# Mutating a nanobody against a Shewanella solute-binding protein

An arginine on a loop of the target stood out in the starting model, where neighbouring aspartates of a nanobody met it, one by its side chain and the other by its backbone. The target was a solute-binding protein family 3/N-terminal domain-containing protein from Shewanella, possibly a single domain of it.

Target sequence: MSVSITHAEPFYVDAIEYPPYLIQQQTDRGEAFAKLSQAMTSSGFEVTANFLSSARVHKKLVNQDWCASFVPPFETKKNHKLVPLYDDILELKLHRLVQPSQFTGDKIEGKRIAQLRMMQPAGVIKQFSDNGAKLFNVESIQQGTYLLIKKRVDYVYADLHSITYAANQLGFPLEQIQSSTTVFRRFPIGVWINTSCPLSQKILNHLDSKGFKAL

Starting nanobody (VHH): EVQLVESGGGLVQPGGSLRLSCAASGFIIEDYNMAWFRQAPGKEREGVSGIQVFNGRTYYADSVKGRFTISSDNAKNTVYLQMNSLRPEDTAVYYCARGGGGLSSRLDPDDIDYWGKGTLVTVSS

The two are predicted to dock like this:
Amino acid sequence: MSVSITHAEPFYVDAIEYPPYLIQQQTDRGEAFAKLSQAMTSSGFEVTANFLSSARVHKKLVNQDWCASFVPPFETKKNHKLVPLYDDILELKLHRLVQPSQFTGDKIEGKRIAQLRMMQPAGVIKQFSDNGAKLFNVESIQQGTYLLIKKRVDYVYADLHSITYAANQLGFPLEQIQSSTTVFRRFPIGVWINTSCPLSQKILNHLDSKGFKAL
Amino acid sequence: EVQLVESGGGLVQPGGSLRLSCAASGFIIEDYNMAWFRQAPGKEREGVSGIQVFNGRTYYADSVKGRFTISSDNAKNTVYLQMNSLRPEDTAVYYCARGGGGLSSRLDPDDIDYWGKGTLVTVSS
Repeated sequence: MSVSITHAEPFYVDAIEYPPYLIQQQTDRGEAFAKLSQAMTSSGFEVTANFLSSARVHKKLVNQDWCASFVPPFETKKNHKLVPLYDDILELKLHRLVQPSQFTGDKIEGKRIAQLRMMQPAGVIKQFSDNGAKLFNVESIQQGTYLLIKKRVDYVYADLHSITYAANQLGFPLEQIQSSTTVFRRFPIGVWINTSCPLSQKILNHLDSKGFKAL
Repeated sequence: EVQLVESGGGLVQPGGSLRLSCAASGFIIEDYNMAWFRQAPGKEREGVSGIQVFNGRTYYADSVKGRFTISSDNAKNTVYLQMNSLRPEDTAVYYCARGGGGLSSRLDPDDIDYWGKGTLVTVSS
């Protein structure tokens, strides 16, 4: 027993339900958390996912009340560093139940769009509401996909990997879901570090030593 | 119009049980996360229990875990809170609540977009 050798420093990372990347009730907490946790092995930190509602995480981001987050800050500031955990880039699209016509994603007026809840719509979400879409707030892409299947919404705003995972979990044929040709957002999958927080530089240095370099 | 109507409150002795009901109208509960909150005199409103109705996932405050059970009946559009082994500390007005598109396991009141009017539960000898 070597408990007396070191005290692991807590390292909390804010997260939302976003399968398969982040899953509150799964032992490894999802693929993204598992990858971060593995990268932090032997760091002297004990990594914990702090699962919150999407709206609560966004409130913390706006109020500068956070140290680490899987959810991107609303506006990037000088003291915000992104550490990508994957080589791949997330592409956010609209998804609908299949119809015979092409789905470009540009005709949204009057459409109900399921999207992860924000305290105030911003960026693409604000553009949706400004262009006449009706926002339906959800806590997870699985909830949004359920609503799409039940025809409670017209579109879901998500990446293809998350929609695919959600459709599988709901037993719904993926070939009955159609993704827009328009990509509305692209960003790396990773963890954001607020360098105003104590220990942030130690965390960044450790991740860099494991090949996860901040951008 | 969204409405949440609680019922089932009353006076009960310590150790007793009550079943609260929340009849919802103006929306389908299966599409939302639903919760119970409570407010004791002189205290802040606190989360008691929550349910993600579409998948049945439930959450409980530590103070009630093992004693209270949240459930739903989608056909009746109703959420229930079965309260067992009641204590004087459970005395409060109990509110049914609808999550505004999410409800984390923290049962945060900032996640609520509609509140019921409440039903009083009194636990005393």

That arginine was target Arg117, and it faced CDR3, the binder's third recognition loop. Numbering runs sequentially along each chain and follows no antibody scheme. All structures and outcomes were computed, and none was confirmed by experiment. Each variant was made from, and compared with, the best design so far, called the reference.

## D110G and D111Q

The variant carrying D110G and D111Q ranked far worse than the starting design. Binder Asp110 had formed a salt bridge with target Lys59 and a backbone hydrogen bond to target Arg117. Binder Asp111 had paired with that arginine and hydrogen-bonded to target Ser53. Removing negative charge beside this basic patch probably hurt, although the variant could not be placed reliably.

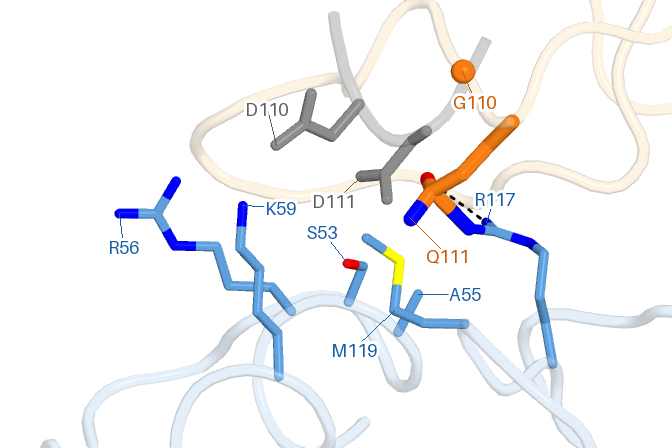
D110G and D111Q near target Ser53, Arg56, Lys59 and Arg117, with old side chains gray, new ones orange and target residues blue. The close-ups each come from a single predicted structure, whose polar contacts are dashed; only those that persist from model to model count as bonds in the text.

## S104K

S104K left the ranking about the same and was not kept. Binder Ser104 had rested against target Leu52 and Ser53, whereas the lysine only grazed target Gln24. Binder Gly101 also lost its backbone hydrogen bond with target Glu139, and binder Arg106 its packing against target Leu52. These losses apparently cost little.

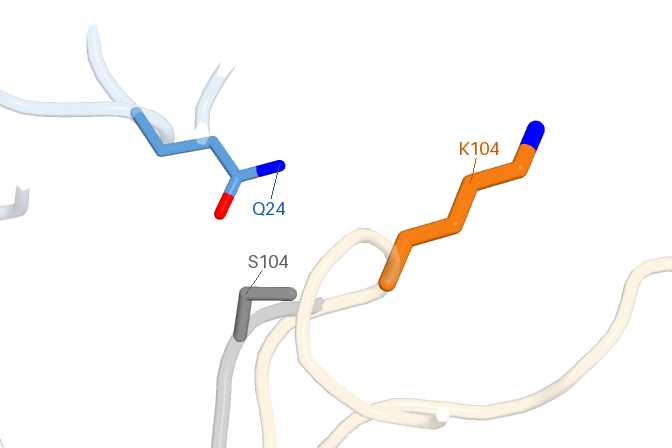
S104K beside target Gln24, with the old binder laid onto the new pose.

## G100D and S104H

Together, G100D and S104H ranked better, and this variant became the reference. Binder Gly100 had offered a backbone hydrogen bond to target Asn137. The aspartate still bonded to that residue, and also lay against target Arg117 in a salt bridge. Binder His104 kept the serine's packing and extended it to target Phe51, whose backbone it hydrogen-bonded. Either the added charge pair or the broader ring could explain the gain.

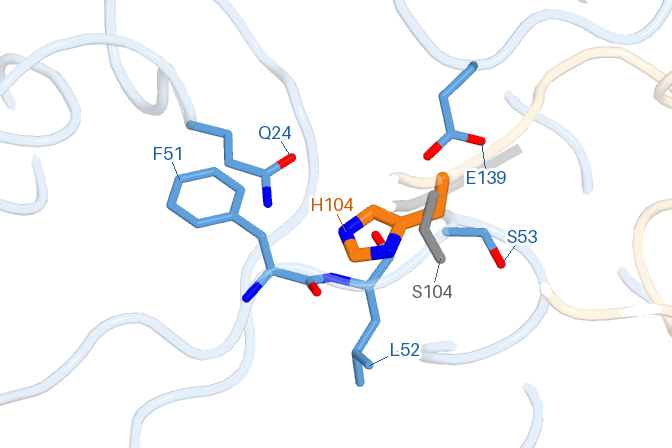
S104H among target Gln24, Phe51, Leu52 and Ser53.

## G101E and D110L

Combining G101E with D110L gave a variant that ranked far worse. In the reference, the backbone of binder Gly101 had hydrogen-bonded to target Glu139 and Gln143, while binder Asp110 had paired with target Arg56. No dependable pose emerged. A glutamate might have been crowded or repelled near target Glu139, and leucine could not replace a salt bridge.

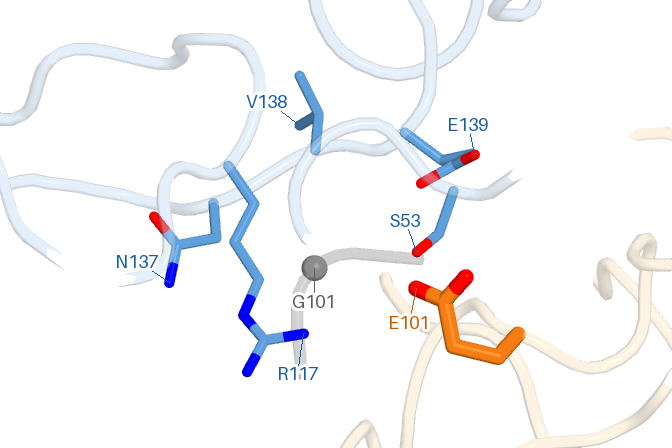
G101E laid onto the earlier pose, near target Asn137, Val138 and Glu139.

## S105H and D111Y

S105H with D111Y also ranked far worse. Binder Ser105 had hydrogen-bonded to target Gln24, and binder Asp111 had linked target Ser53 and Arg117. Both short polar groups became rings, and the charge facing the arginine disappeared. Crowding and lost attraction were plausible causes, but the modelled complex was too uncertain to show either.

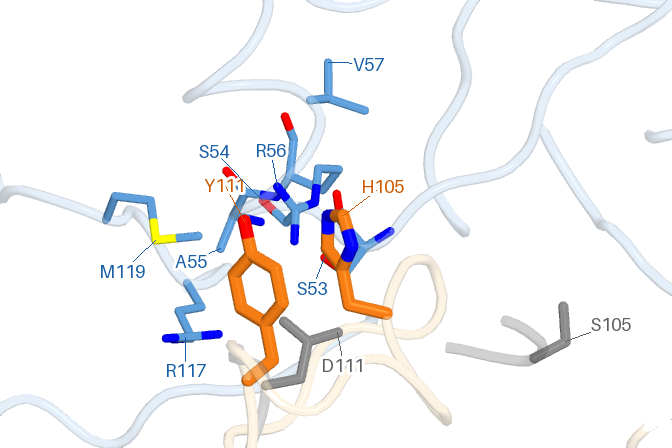
S105H and D111Y laid onto the earlier pose, near target Ser53, Arg56 and Arg117.

## R106E

With R106E, the ranking hardly moved, and the reference stayed. Binder Arg106 had hydrogen-bonded to target Asn50 and leaned on target Leu52, while the glutamate merely brushed that leucine. Tolerance of a full charge reversal suggested that the arginine's contacts were dispensable, or that their loss was offset by removing a positive charge near target Arg56.

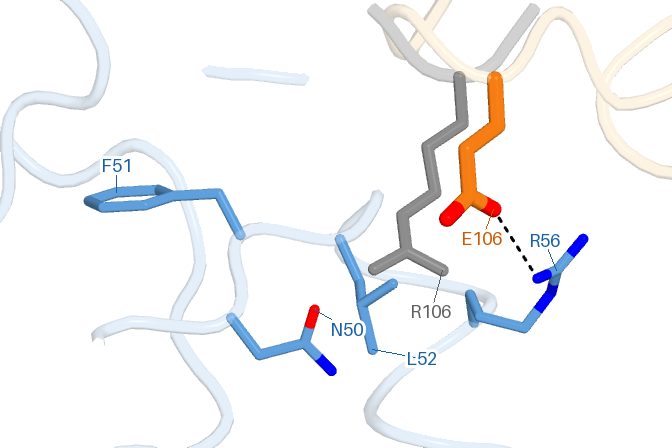
R106E with target Asn50, Phe51, Leu52 and Arg56.

## F54L and R57N

The CDR2 mutations F54L and R57N ranked far worse as a pair. Binder Phe54 had lain against target Gln142, Gln143 and Tyr146 on a helix, and binder Arg57 had formed a salt bridge with target Glu17. Leucine lacks the flat aromatic face, and asparagine lacks arginine's reach and charge. Either loss might explain why the nanobody found no convincing position.

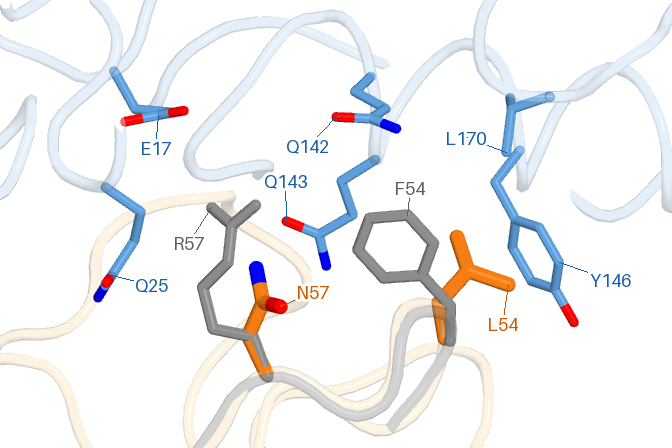
F54L and R57N laid onto the earlier pose, near target Glu17, Gln25, Gln142, Gln143 and Tyr146.

## G101L and H104L

Introducing G101L and H104L made the design rank far worse. Binder Gly101 had approached target Glu139 backbone to backbone, which may have left little room for a side chain. At binder position 104, leucine's side chain could not hydrogen-bond to the backbone of target Phe51. The prediction gave no trustworthy new contacts, and the two effects could not be separated.

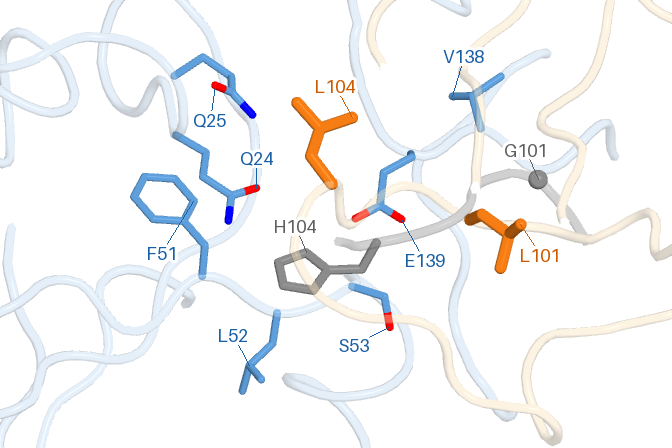
G101L and H104L laid onto the earlier pose, near target Phe51, Leu52, Val138 and Glu139.

## D111S

On its own, D111S ranked worse. Binder Asp111 had held target Ser53 by a hydrogen bond and target Arg117 by a salt bridge, but the serine only skimmed these residues and target Ala55. New packing between binder Asp100 and target Asn137 did not compensate. This single mutation supported a preference for the carboxylate's charge and reach.

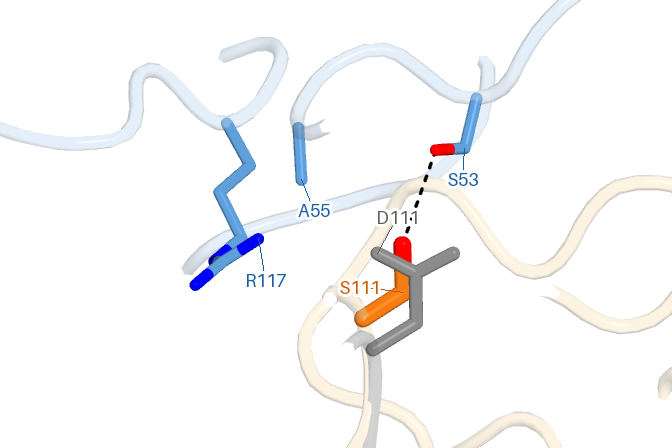
D111S beside target Ser53, Ala55 and Arg117.

## I28S and F54G

The variant with I28S and F54G ranked far worse. Binder Ile28 had made only marginal contact with target Arg152, whereas binder Phe54 had covered the helix around target Tyr146. The variant's placement was unresolved. Losing the ring seemed the likelier cause, since glycine leaves nothing to pack and loosens a loop, but neither mutation was tested alone.

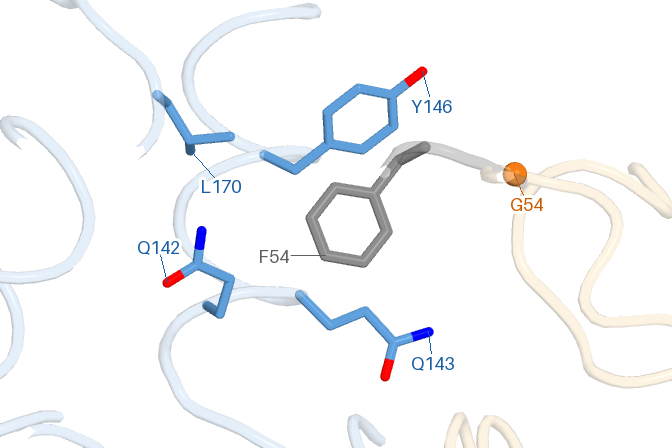
F54G with target Gln142, Gln143, Tyr146 and Leu170.

## E30D, Y59N, H104K and D108Q

A far worse ranking followed E30D, Y59N, H104K and D108Q. Binder Glu30 had hydrogen-bonded to target Tyr146, and binder Tyr59 had just reached target Gln25. In CDR3, His104 had lain along target Phe51 to Ser53, and Asp108 had paired with target Arg56. With all three loops altered and no credible pose, the cause remained open, although lysine at binder position 104 had been tolerated earlier.

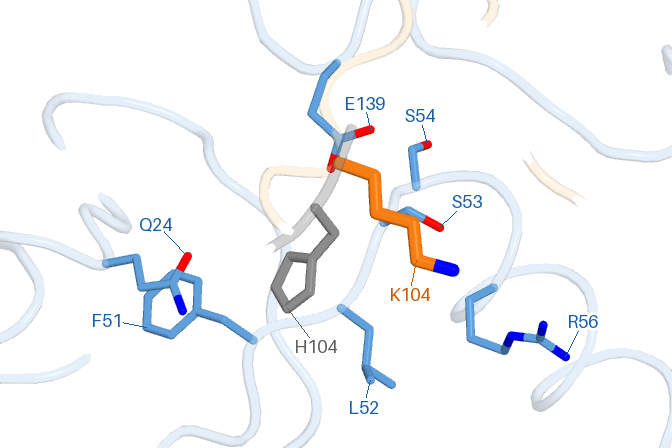
H104K laid onto the earlier pose, near target Phe51, Leu52, Ser53 and Arg56.

## R57K

R57K ranked level with the reference and was not carried forward. Binder Arg57 had paired with target Glu17 and rested on target Gln25, while lysine kept the charge but scarcely met either. The close salt bridge therefore appeared unnecessary, at least while a positive group remained nearby.

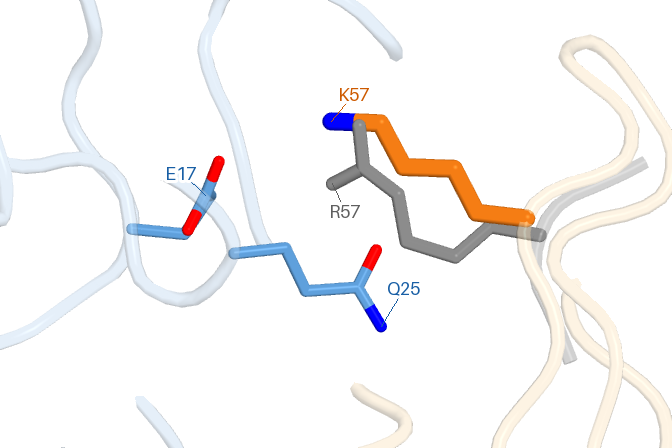
R57K beside target Glu17 and Gln25.

## I28T, H104S, R106E and D108N

The combination of I28T, H104S, R106E and D108N ranked better, and all four mutations entered the reference. Binder Thr28 stayed at the fringe of target Arg152. The restored binder Ser104 packed against target Leu52 and Ser53, giving up the histidine's contact with target Phe51.

Around target Arg56, the partners changed. Binder Glu106 now formed a salt bridge with it, while binder Asn108 packed against it without the aspartate's charge pairing. Because R106E alone had made little difference, the glutamate may have become useful once its acidic neighbour was neutralised. No variant isolated that explanation.

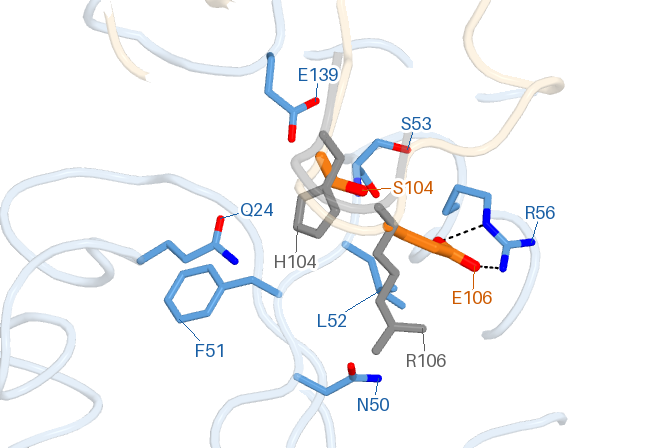
H104S and R106E among target Asn50, Phe51, Leu52, Ser53 and Arg56.

## Q52Y and G101W

Q52Y plus G101W ranked far worse. Binder Gln52 had lacked a consistent target contact, while binder Gly101 had shared a backbone hydrogen bond with target Glu139. The nanobody could no longer be positioned with confidence. Acidic, aliphatic and aromatic replacements for this glycine had now all fared badly, suggesting a need for small size or backbone flexibility, though each came with another mutation.

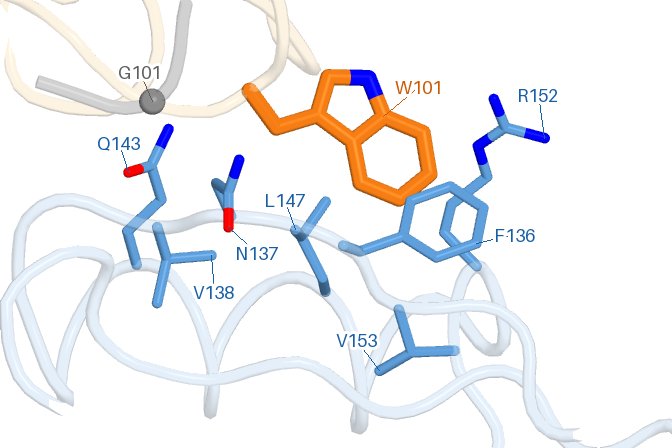
G101W near target Phe136, Asn137, Val138, Gln143 and Leu147.

## V53I

The conservative mutation V53I ranked better and was kept. Neither valine nor isoleucine at binder position 53 touched the target consistently, so direct contacts did not explain the gain. Elsewhere, binder Asp110 gained packing against target Arg56. The extra carbon may have subtly adjusted how the loops sat.

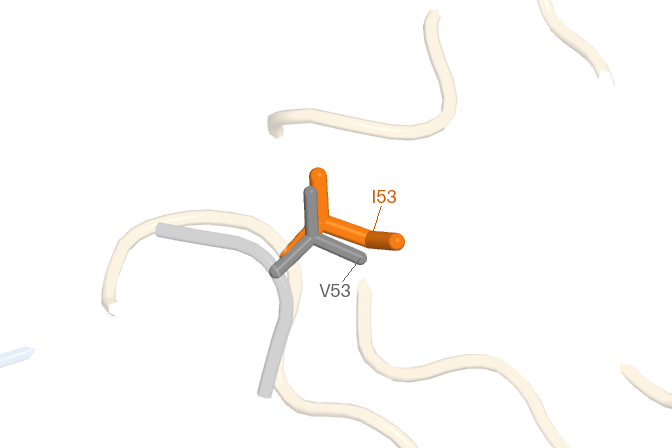
V53I, with no target residue close enough to be drawn.

## N108E

After N108E, the design ranked far worse, and binder Asn108 was retained. Both side chains packed against target Arg56. Binder Asp111 gained a salt bridge to that arginine, but binder Asp110 stopped packing against it, and binder Ser104 lost a hydrogen bond to the backbone of target Ser53. Earlier references had carried aspartate here, so charge alone was an unlikely cause. A longer acid, now close to binder Glu106, may have disturbed the loop.

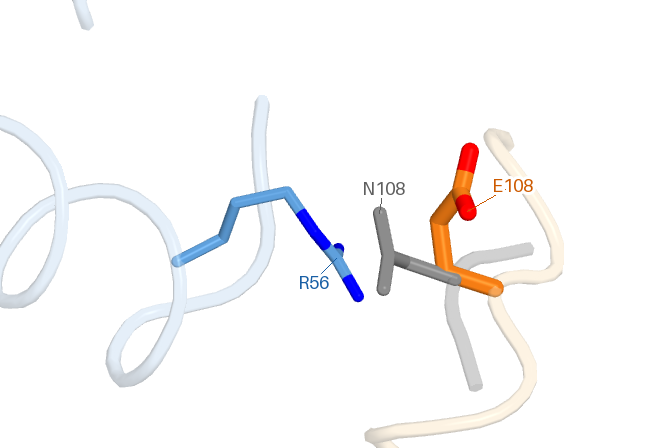
N108E beside target Arg56.

## The final design and what the target favored

The V53I variant was the best overall and ranked far better than the start, with a confidently predicted interface. It carried I28T, V53I, G100D, R106E and D108N.

Final nanobody: EVQLVESGGGLVQPGGSLRLSCAASGFTIEDYNMAWFRQAPGKEREGVSGIQIFNGRTYYADSVKGRFTISSDNAKNTVYLQMNSLRPEDTAVYYCARGDGGLSSELNPDDIDYWGKGTLVTVSS

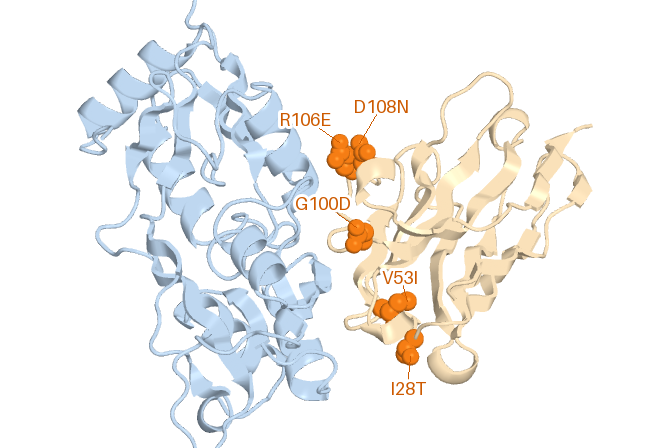
The whole final complex, with the target pale blue, the binder pale orange and side chains that differ from the start as orange spheres.

The predictions favored well-placed CDR3 acids facing the target's basic residues. Binder Asp100 and Asp111 paired with target Arg117, binder Glu106 with target Arg56, and binder Asp110 with target Arg56 and Lys59. Of these, only Asp111 had its benefit shown by a single mutation. In this setting, binder position 108 did much better with neutral asparagine than with glutamate.

Against the target helix bearing Tyr146, the favored designs kept the binder's aromatic Phe54 and hydrogen-bonding Glu30. Binder Asp31 and Tyr32 met target Arg152 and Phe136 respectively, but were never varied. Isoleucine was preferred to valine at binder position 53, while positions 57 and 104 tolerated lysine.

The predictions argued against stripping the charge from binder Asp111 or placing glutamate at position 108. On the weaker evidence of combined mutations, they also disfavored replacing binder Asp110, enlarging Gly101 or removing the ring of Phe54.